# Design review: a 64-residue minibinder against the lasso peptide biosynthesis B2 protein

The target is a lasso peptide biosynthesis B2 protein from Sphingomonadales; the sequence may be one domain of it. Each trial below altered the best design so far, called the working design.

Target sequence: MRPDRRLRNFLRRDRAERRLLIEAAARLTALRLYLGLIGAARQPRLYGRAGTPARGEEANRAIRLSPAQRRTAARIGWAIARAERALPFDVVCLPQALAARRMLGRRGIASVMFLGVELGKPIDEVGTHAWLLAGDVSVTGVRQAARYKSFASYASGGGG

Starting binder sequence: MRKERFFRIFRSLAPDLGDDEVHELARRLYDILEEDEDFDLDDDDEVKAIIKAYLRFKRQYYRR

Modelled complex:
């Protein structure tokens, strides 16, 4: 694969798509640095308003998106997934959800993040997952969410 | 007491964290779980699984 082919494909993308990819990459990188600098007790401040999964589902059901906002939310999820693959470091589910939440908030789009646990496993093998919804739009991590029991939600308003 | 037991289990699973960090994180998680009827806070195995999951999110930024 010639290296200039990837550059040509990137340059031929719609300008709005290119900007989303750059923003997603920048936010994932900044989150990696910032989360490494703050203490564990301060990390939940980035998550949103804490609540039970039931309260999160209720908050998400109340989110109403215009057709344009639905497209924007879906493109943000796409941009995070593509930027994650382009970065030279591993990006797991939580940073992806947090970056997407920030991008949605800057555009006035509310969202709800869920944290889940894989029950029925030995304590040393407990799986975890984080996913983000914006109304009926599955933004990040939703495909795998069914394998996990949610234990916390974090709602964010669109003002951000 | 259920709350005291939860904090003791949390402390034991986070030896790498300072006392103030453990207190703040444990309080935040307990406040969520106390309201939720889907989890049995008297079941030590379930409590340990949830606490481990919660703490694992803190560690995801240090993976290589």
């Amino acid at each position: 694969m010639r290296p200039d082919r990837r550059l040509r494909n990137f340059l031929r993308r719609d300008r709005a798509e290119r900007r989303l990819l750059i923003e997603a990459a920048a936010r994932l990188t900044a989150l990696r640095l910032y989360l490494g600098l703050i203490g564990a007790a301060r990390q939940p401040r980035l998550y949103g308003r804490a609540g039970t999964p039931a309260r999160g589902e209720e908050a998400n059901r109340a989110i109403r998106l215009s057709p344009a906002q639905r497209r924007t939310a879906a493109r943000i999820g796409w941009a995070i997934a593509r930027a994650e693959r382009a970065l030279p470091f591993d990006v797991v589910c939580l940073p992806q959800a947090l970056a997407a939440r920030r991008m949605l908030g800057r555009r006035g789009i509310a969202s709800v993040m869920f944290l889940g646990v894989e029950l029925g496993k030995p304590i040393d093998e407990v799986g975890t997952h984080a996913w983000l919804l914006a109304g009926d739009v599955s933004v990040t991590g939703v495909r795998q969410a069914a394998r996990y029991k949610s234990f916390a939600s974090y709602a964010s308003g669109g003002g951000g | 007491m259920r709350k005291e037991r939860f904090f003791r289990i949390f402390r034991s699973l986070a030896p790498d964290l300072g006392d103030d960090e453990v207190h703040e994180l444990a309080r935040r998680l307990y406040d969520i779980l106390e309201e939720d009827e889907d989890f049995d806070l008297d079941d030590d195995d379930e409590v340990k699984a949830i606490i481990k999951a919660y703490l694992r999110f803190k560690r995801q930024y240090y993976r290589r």

All structures and outcomes here were computed, not measured, so whether any of these designs really binds is unknown.

The modelled site combined a helical surface, including the target's L35, A40, A41 and P44, with strands carrying A50, L115, T128, K149, F151 and A152. The binder met it mainly with two helices. From helix 2, L25 lay against A40, A41 and P44, I32 against A50 and A152, and E35 formed a salt bridge with R55. From helix 3, F57 reached L94, L115, T128, H129, A130 and F151, while I50, A53 and Y54 also touched F151.

## Trial 1: L to V at 17, I to H at 32, F to L at 57

Together these changes underperformed the working design in silico by a wide margin, and the starting sequence was kept. The binder no longer had a well-defined predicted placement. Before, I32 had touched the target's A50 and A152, and F57 a broad, mostly nonpolar patch; L17 had only a marginal contact with A40. Polar H32 and the smaller L57 may both have suited their surroundings less well, but the trial cannot divide the blame.

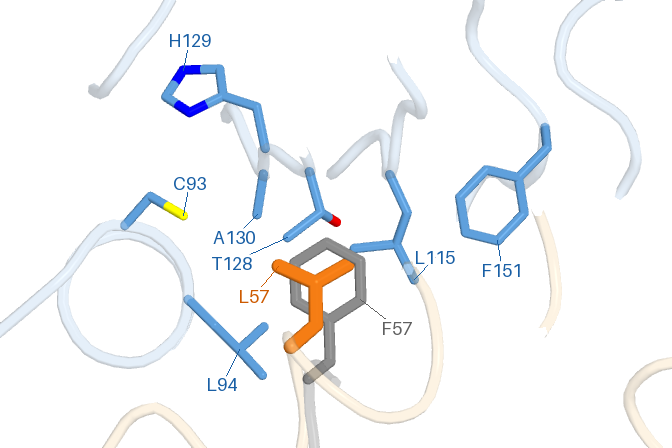
Close-up of F to L at position 57, old side chain gray and new one orange, with the target's C93, L94, L115, T128, H129, A130 and F151 in blue. Throughout, dashed lines are the polar contacts of just the one model drawn; a bond that most other predictions lack is treated as absent in the text.

## Trial 2: L to F at 33

Computed binding went down sharply with this single change, so L33 stayed. In the working design L33, on helix 2, only grazed the target's F151. With F33 the model could not settle the binder on the site. A plausible inference is that the larger ring was hard to accommodate there.

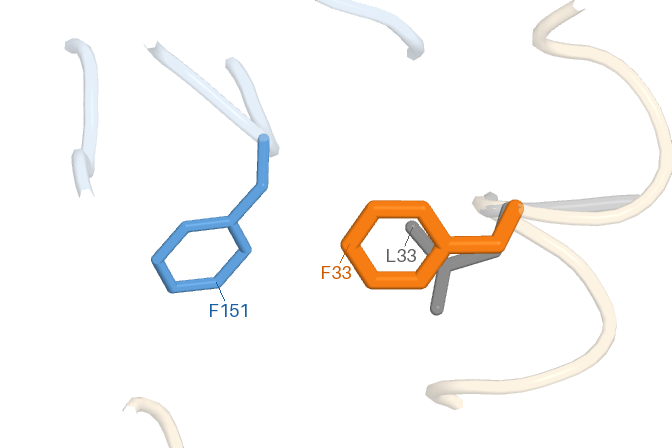
Close-up of L to F at position 33, with the target's F151.

## Trial 3: I to F at 32, Y to H at 61

This pair fell far below the working design in predicted binding, and neither change was carried forward. I32 had rested on the target's A50 and A152, and Y61, near the binder's C-terminus, on L35 and P95. No reliable arrangement replaced those contacts. The bulk of F32 or the polarity of H61 could be responsible; the pair does not separate them.

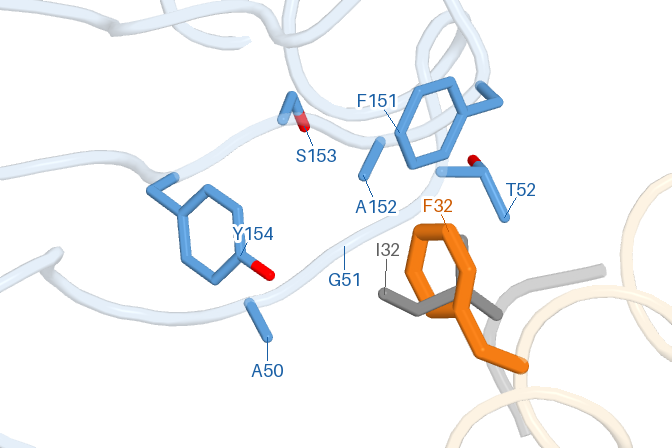
Close-up of I to F at position 32, with the target's A50, G51, T52, F151, A152, S153 and Y154.

## Trial 4: Y to F at 61

Computed binding held level, and Y61 remained in the working design. F61 kept the same contacts with the target's L35 and P95. The likely reading is that the aromatic ring did the work here and the tyrosine's hydroxyl added little.

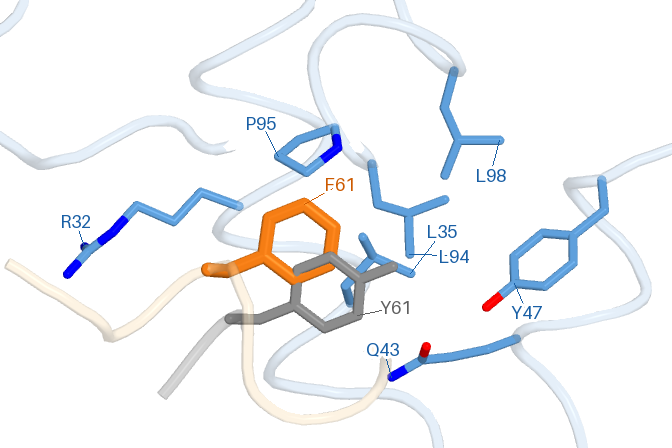
Close-up of Y to F at position 61, with the target's R32, L35, Q43, Y47, L94, P95 and L98.

## Trial 5: I to M at 50, Y to W at 54

The double change underperformed in silico by a large margin, leaving the working design as it was. I50 and Y54, both on helix 3, had each lain against the target's F151. With M50 and W54 the predicted interface lost its definition. Altering the size of two neighbors of F151 at once may have upset the fit, though either change could have dominated.

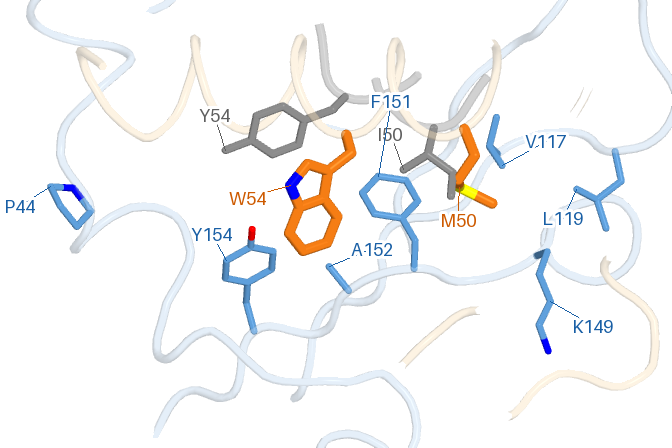
Close-up of I to M at position 50 and Y to W at position 54, with the target's P44, V117, L119, K149, F151, A152 and Y154.

## Trial 6: E to M at 21, E to D at 35

Computed binding went down plainly, and both glutamates were retained. E21 had hydrogen-bonded to the backbone of the target's A40; M21 touched A41 instead. D35 lost the salt bridge with R55 and kept only a faint contact with T52, perhaps because its side chain is shorter. Nearby, E24 and L25 also lost contacts, so the drop cannot be assigned to one position.

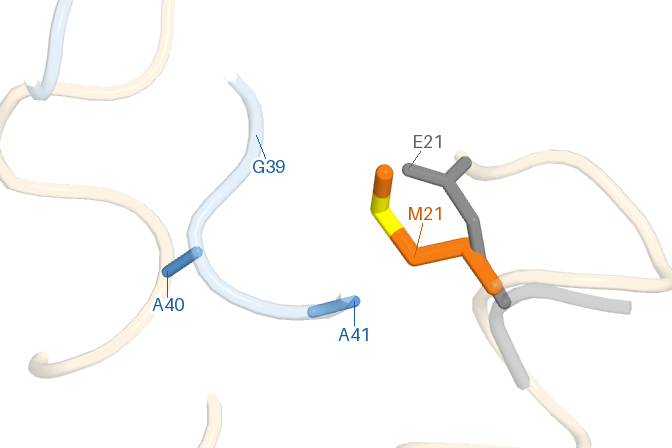
Close-up of E to M at position 21, with the target's G39, A40 and A41.

## Trial 7: F to V at 39, I to V at 50, F to N at 57

This trio underperformed the working design heavily in silico and was set aside. F39 had touched the target's K149 and F151, I50 had touched F151, and F57 had covered its wide patch. Afterwards the binder's position was too uncertain to read contacts from. Polar N57 was probably a poor match for a largely nonpolar patch, but its share of the loss is unknown.

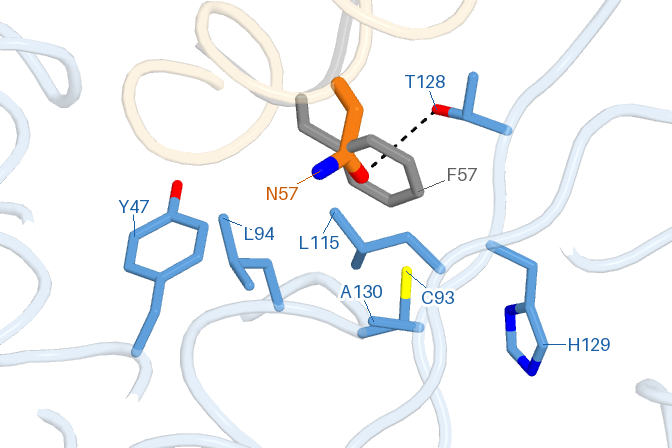
Close-up of F to N at position 57, with the target's Y47, C93, L94, L115, T128, H129 and A130.

## Trial 8: E to D at 24, F to W at 57, R to N at 64

Predicted binding dropped a long way, and the working design kept E24, F57 and R64. E24 had rested on the target's A41, while R64 had no lasting contact to lose. The new model gave no dependable pose. W57 stayed aromatic but was larger than phenylalanine, so size may have mattered in that patch; E24D was a possible contributor too.

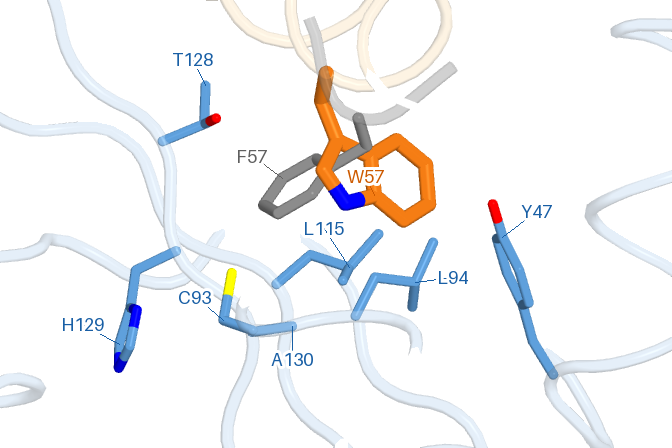
Close-up of F to W at position 57, with the target's Y47, C93, L94, L115, T128, H129 and A130.

## Trial 9: R to M at 56, Y to F at 61

The pair outperformed the working design in silico, and both changes were carried forward. M56 gave up R56's hydrogen bond to the backbone of the target's V126 but still touched T128. F61 kept L35 and P95 and added R32, while the binder's Y62 gained G36. Since Y to F at 61 alone had been neutral, the uncharged M56 probably mattered, alone or in combination with F61.

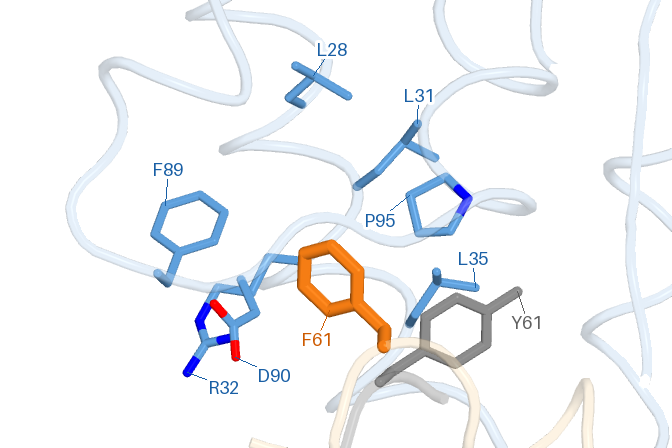
Close-up of Y to F at position 61, with the target's L28, L31, R32, L35, F89, D90 and P95.

## Trial 10: K to V at 58

Computed binding went up with this one change, and V58 joined the working design. K58 had touched only the target's A40; V58 reached A40, Q43 and P44. Contacts from A53 to T128, Q60 to V92 and Y62 to G36 disappeared, yet the balance was favorable. An uncharged, nonpolar side chain likely suited this patch better than lysine.

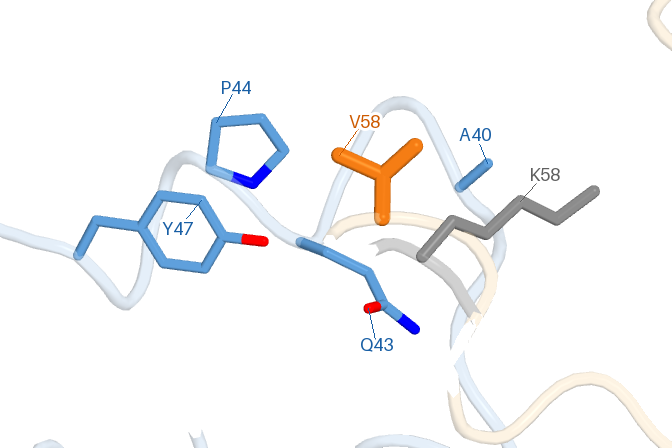
Close-up of K to V at position 58, with the target's A40, Q43, P44 and Y47.

## Trial 11: L to V at 33, A to H at 49

The result was level with the working design, which stayed unchanged. V33 still only brushed the target's F151. H49 touched L119, I123 and V126 and hydrogen-bonded to the backbone of K121, where A49 had made only slight contacts. Meanwhile E35 lost its packing against T52 and R55, which may have offset the gains.

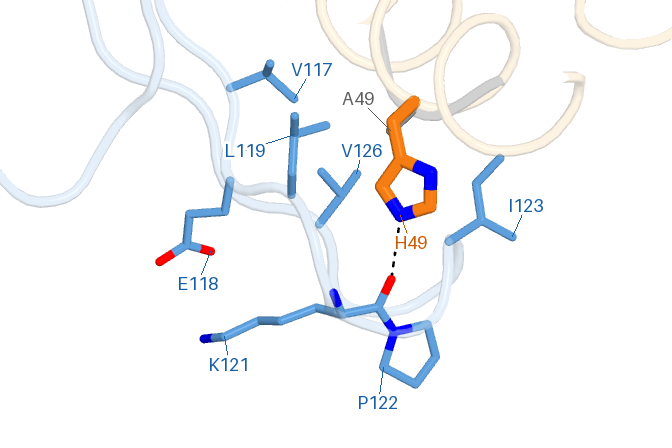
Close-up of A to H at position 49, with the target's V117, E118, L119, K121, P122, I123 and V126.

## Trial 12: G to P at 18

Predicted binding was essentially unchanged, and G18 was kept. This loop position had no stable contact with the target before or after, which fits the flat result.

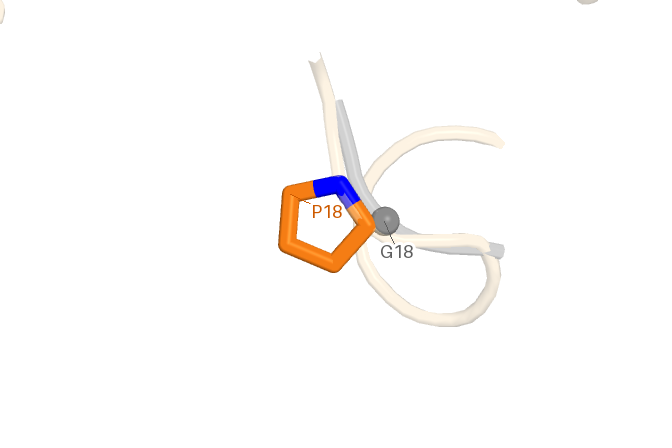
Close-up of G to P at position 18, where no target residue is close enough to be drawn.

## Trial 13: I to F at 32, E to D at 35

Together these changes underperformed in silico by a large margin, so I32 and E35 remained. This time the pose was readable: F32 touched the target's A50, G51 and A152, one residue more than I32. D35 lost the salt bridge with R55 and barely met T52. The missing charge pairing may have hurt, as may the bulk of F32; added contact at 32 did not rescue the design.

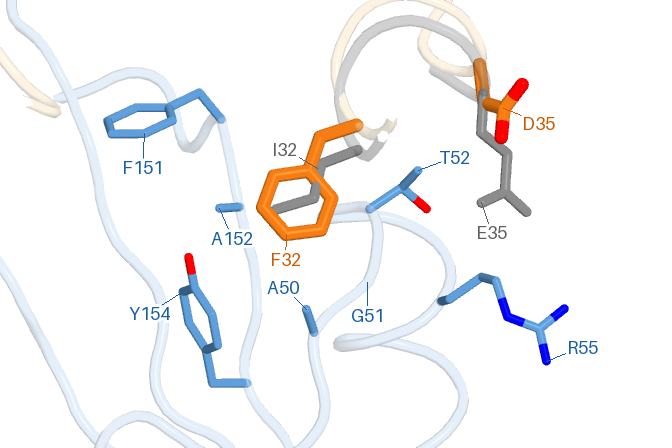
Close-up of I to F at position 32 and E to D at position 35, with the target's A50, G51, T52, R55, F151, A152 and Y154.

## Trial 14: M to S at 1, F to V at 39, E to L at 46

This combination outperformed the working design in silico, and all three changes were adopted. Position 1 had no steady contact either way. V39 gave up F39's contacts with the target's K149 and F151. L46 replaced E46's salt bridge with K149 by packing against L119 and K149. That nonpolar contact with L119 may have helped, but the three changes were not separated.

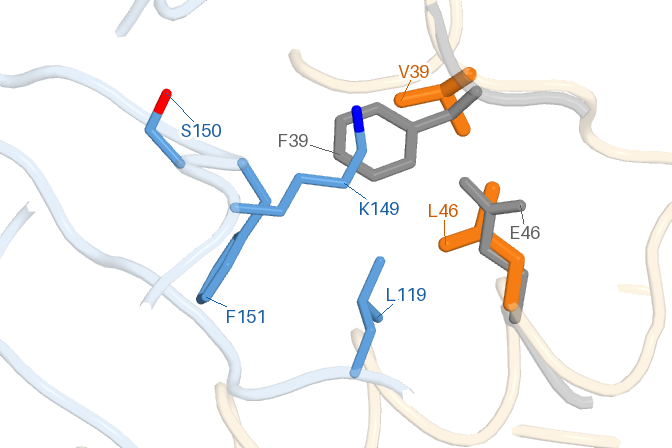
Close-up of E to L at position 46 and F to V at position 39, with the target's L119, K149, S150 and F151.

## Trial 15: A to V at 53, F to L at 57

Computed binding went down, and the working design kept A53 and F57. V53 gained contacts with the target's V126 and G127, but L57 lost H129, A130 and F151, and L46 lost L119 and K149. The smaller, nonaromatic L57 probably covered its patch less fully, although V53 may also have contributed.

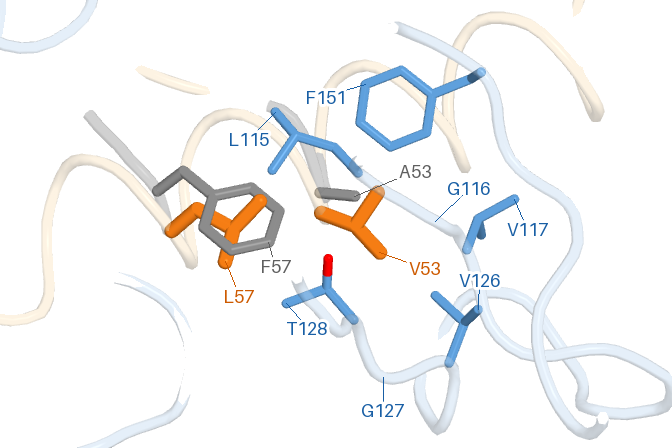
Close-up of F to L at position 57 and A to V at position 53, with the target's L115, G116, V117, V126, G127, T128 and F151.

## Trial 16: L to K at 46, A to K at 49, Y to R at 62

The trio matched the working design in predicted binding and was not carried forward. K46 kept the target's L119 but lost K149, a residue of like charge. K49 gained packing against L119, P122, I123 and V126, plus hydrogen bonds to the backbones of L119 and K121. R62 lost a marginal contact with L35. Gains and losses may have cancelled.

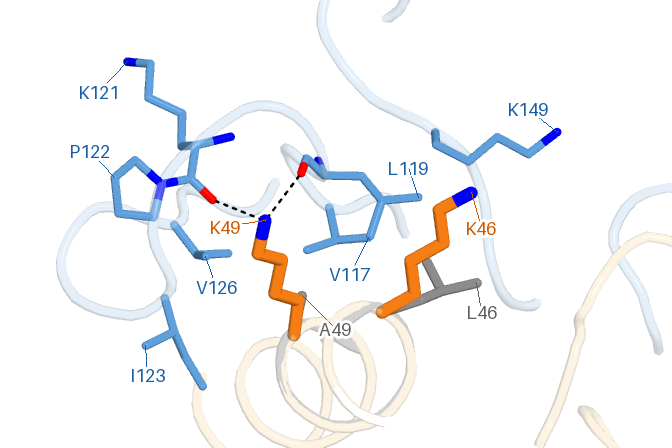
Close-up of A to K at position 49 and L to K at position 46, with the target's V117, L119, K121, P122, I123, V126 and K149.

## Trial 17: R to K at 64

There was no meaningful difference in computed binding, and R64 stayed. Neither side chain held a steady contact with the target, and the positive charge was preserved, so little was expected to shift.

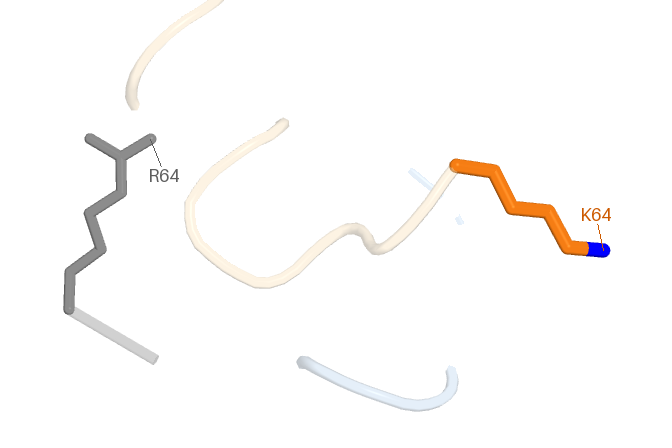
Close-up of R to K at position 64, with the old binder laid onto the new pose and no target residue close enough to be drawn.

## Trial 18: Y to L at 62

Predicted binding was again about equal, and Y62 was retained. Y62 had only skimmed the target's L35, whereas L62 settled against G39 and A40. The contacts do not explain why this apparent gain brought no improvement.

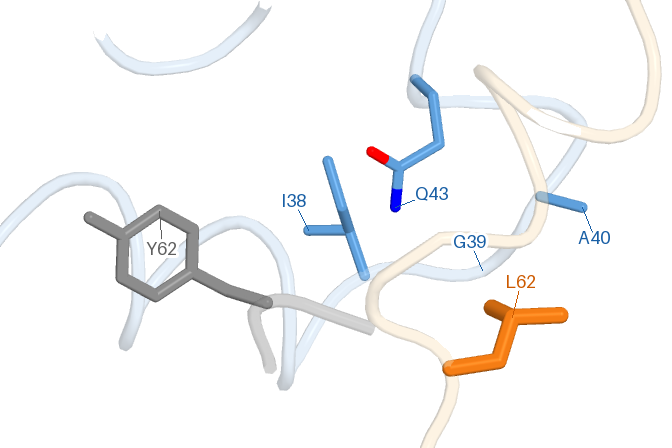
Close-up of Y to L at position 62, with the old binder laid onto the new pose and the target's I38, G39, A40 and Q43.

## Trial 19: I to L at 50

This change performed on a par with the working design, so I50 stayed. L50 kept the contact with the target's F151, although L46 lost its contact with K149. The two side chains are similar in size and both nonpolar, which probably explains the tie.

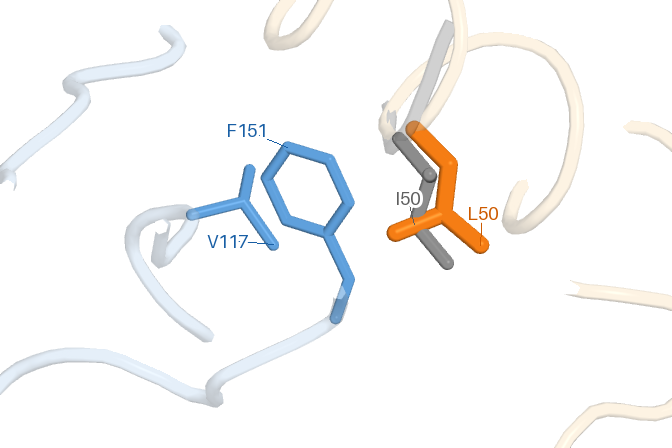
Close-up of I to L at position 50, with the target's V117 and F151.

## The final design

The best design was the one adopted in trial 14, carrying S1, V39, L46, M56, V58 and F61. It outperformed the starting design in silico by a large margin, with a confidently predicted interface.

Final binder sequence: SRKERFFRIFRSLAPDLGDDEVHELARRLYDILEEDEDVDLDDDDLVKAIIKAYLMFVRQFYRR

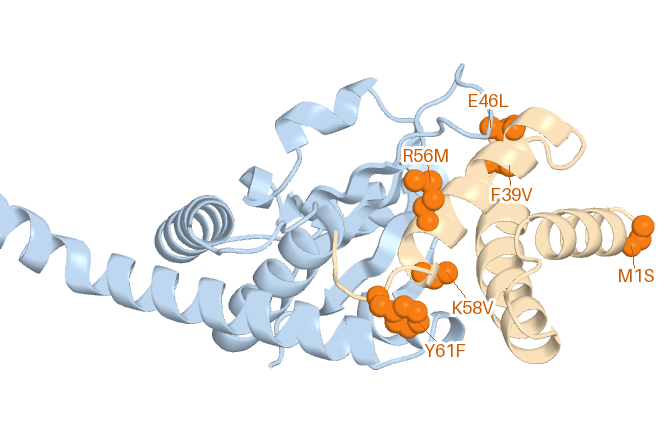
The whole final complex, target pale blue and binder pale orange, with the side chains that differ from the start as orange spheres.

## What this target wants from a binder

The predictions favored a nonpolar core on helix 3. F57 was its broadest contact, spanning the target's L94, L115, T128, H129, A130 and F151. Every design with L, N or W there did worse, always alongside other changes, so phenylalanine is the safest choice rather than a proven requirement. At 50, beside F151, I and L were interchangeable; M and V appeared only in failed combinations.

On helix 2, the predictions favored keeping I32 against A50 and A152: F and H there accompanied large losses, though never alone. L33 should not be enlarged to F, a clear single-change failure, while V was tolerated alongside H49. E35 is worth keeping for its salt bridge with R55, since both designs with D35 fell back, again in company.

Around the target's A40, Q43 and P44, V58 was the clearest improvement, favoring a nonpolar side chain over lysine. M56 near T128 and L46 near L119 also belonged to improved designs, but their individual effects remain unproven; K46 held level within a trio. At 61, an aromatic ring near L35 and P95 sufficed, with or without the hydroxyl.

Positions 18, 62 and 64 had little influence in the changes tested alone, and 49 accepted H or K in combinations without net gain. The predictions therefore favor protecting the nonpolar core and the R55 salt bridge, avoiding oversized or polar replacements at the core, and not treating extra contacts as proof of better binding.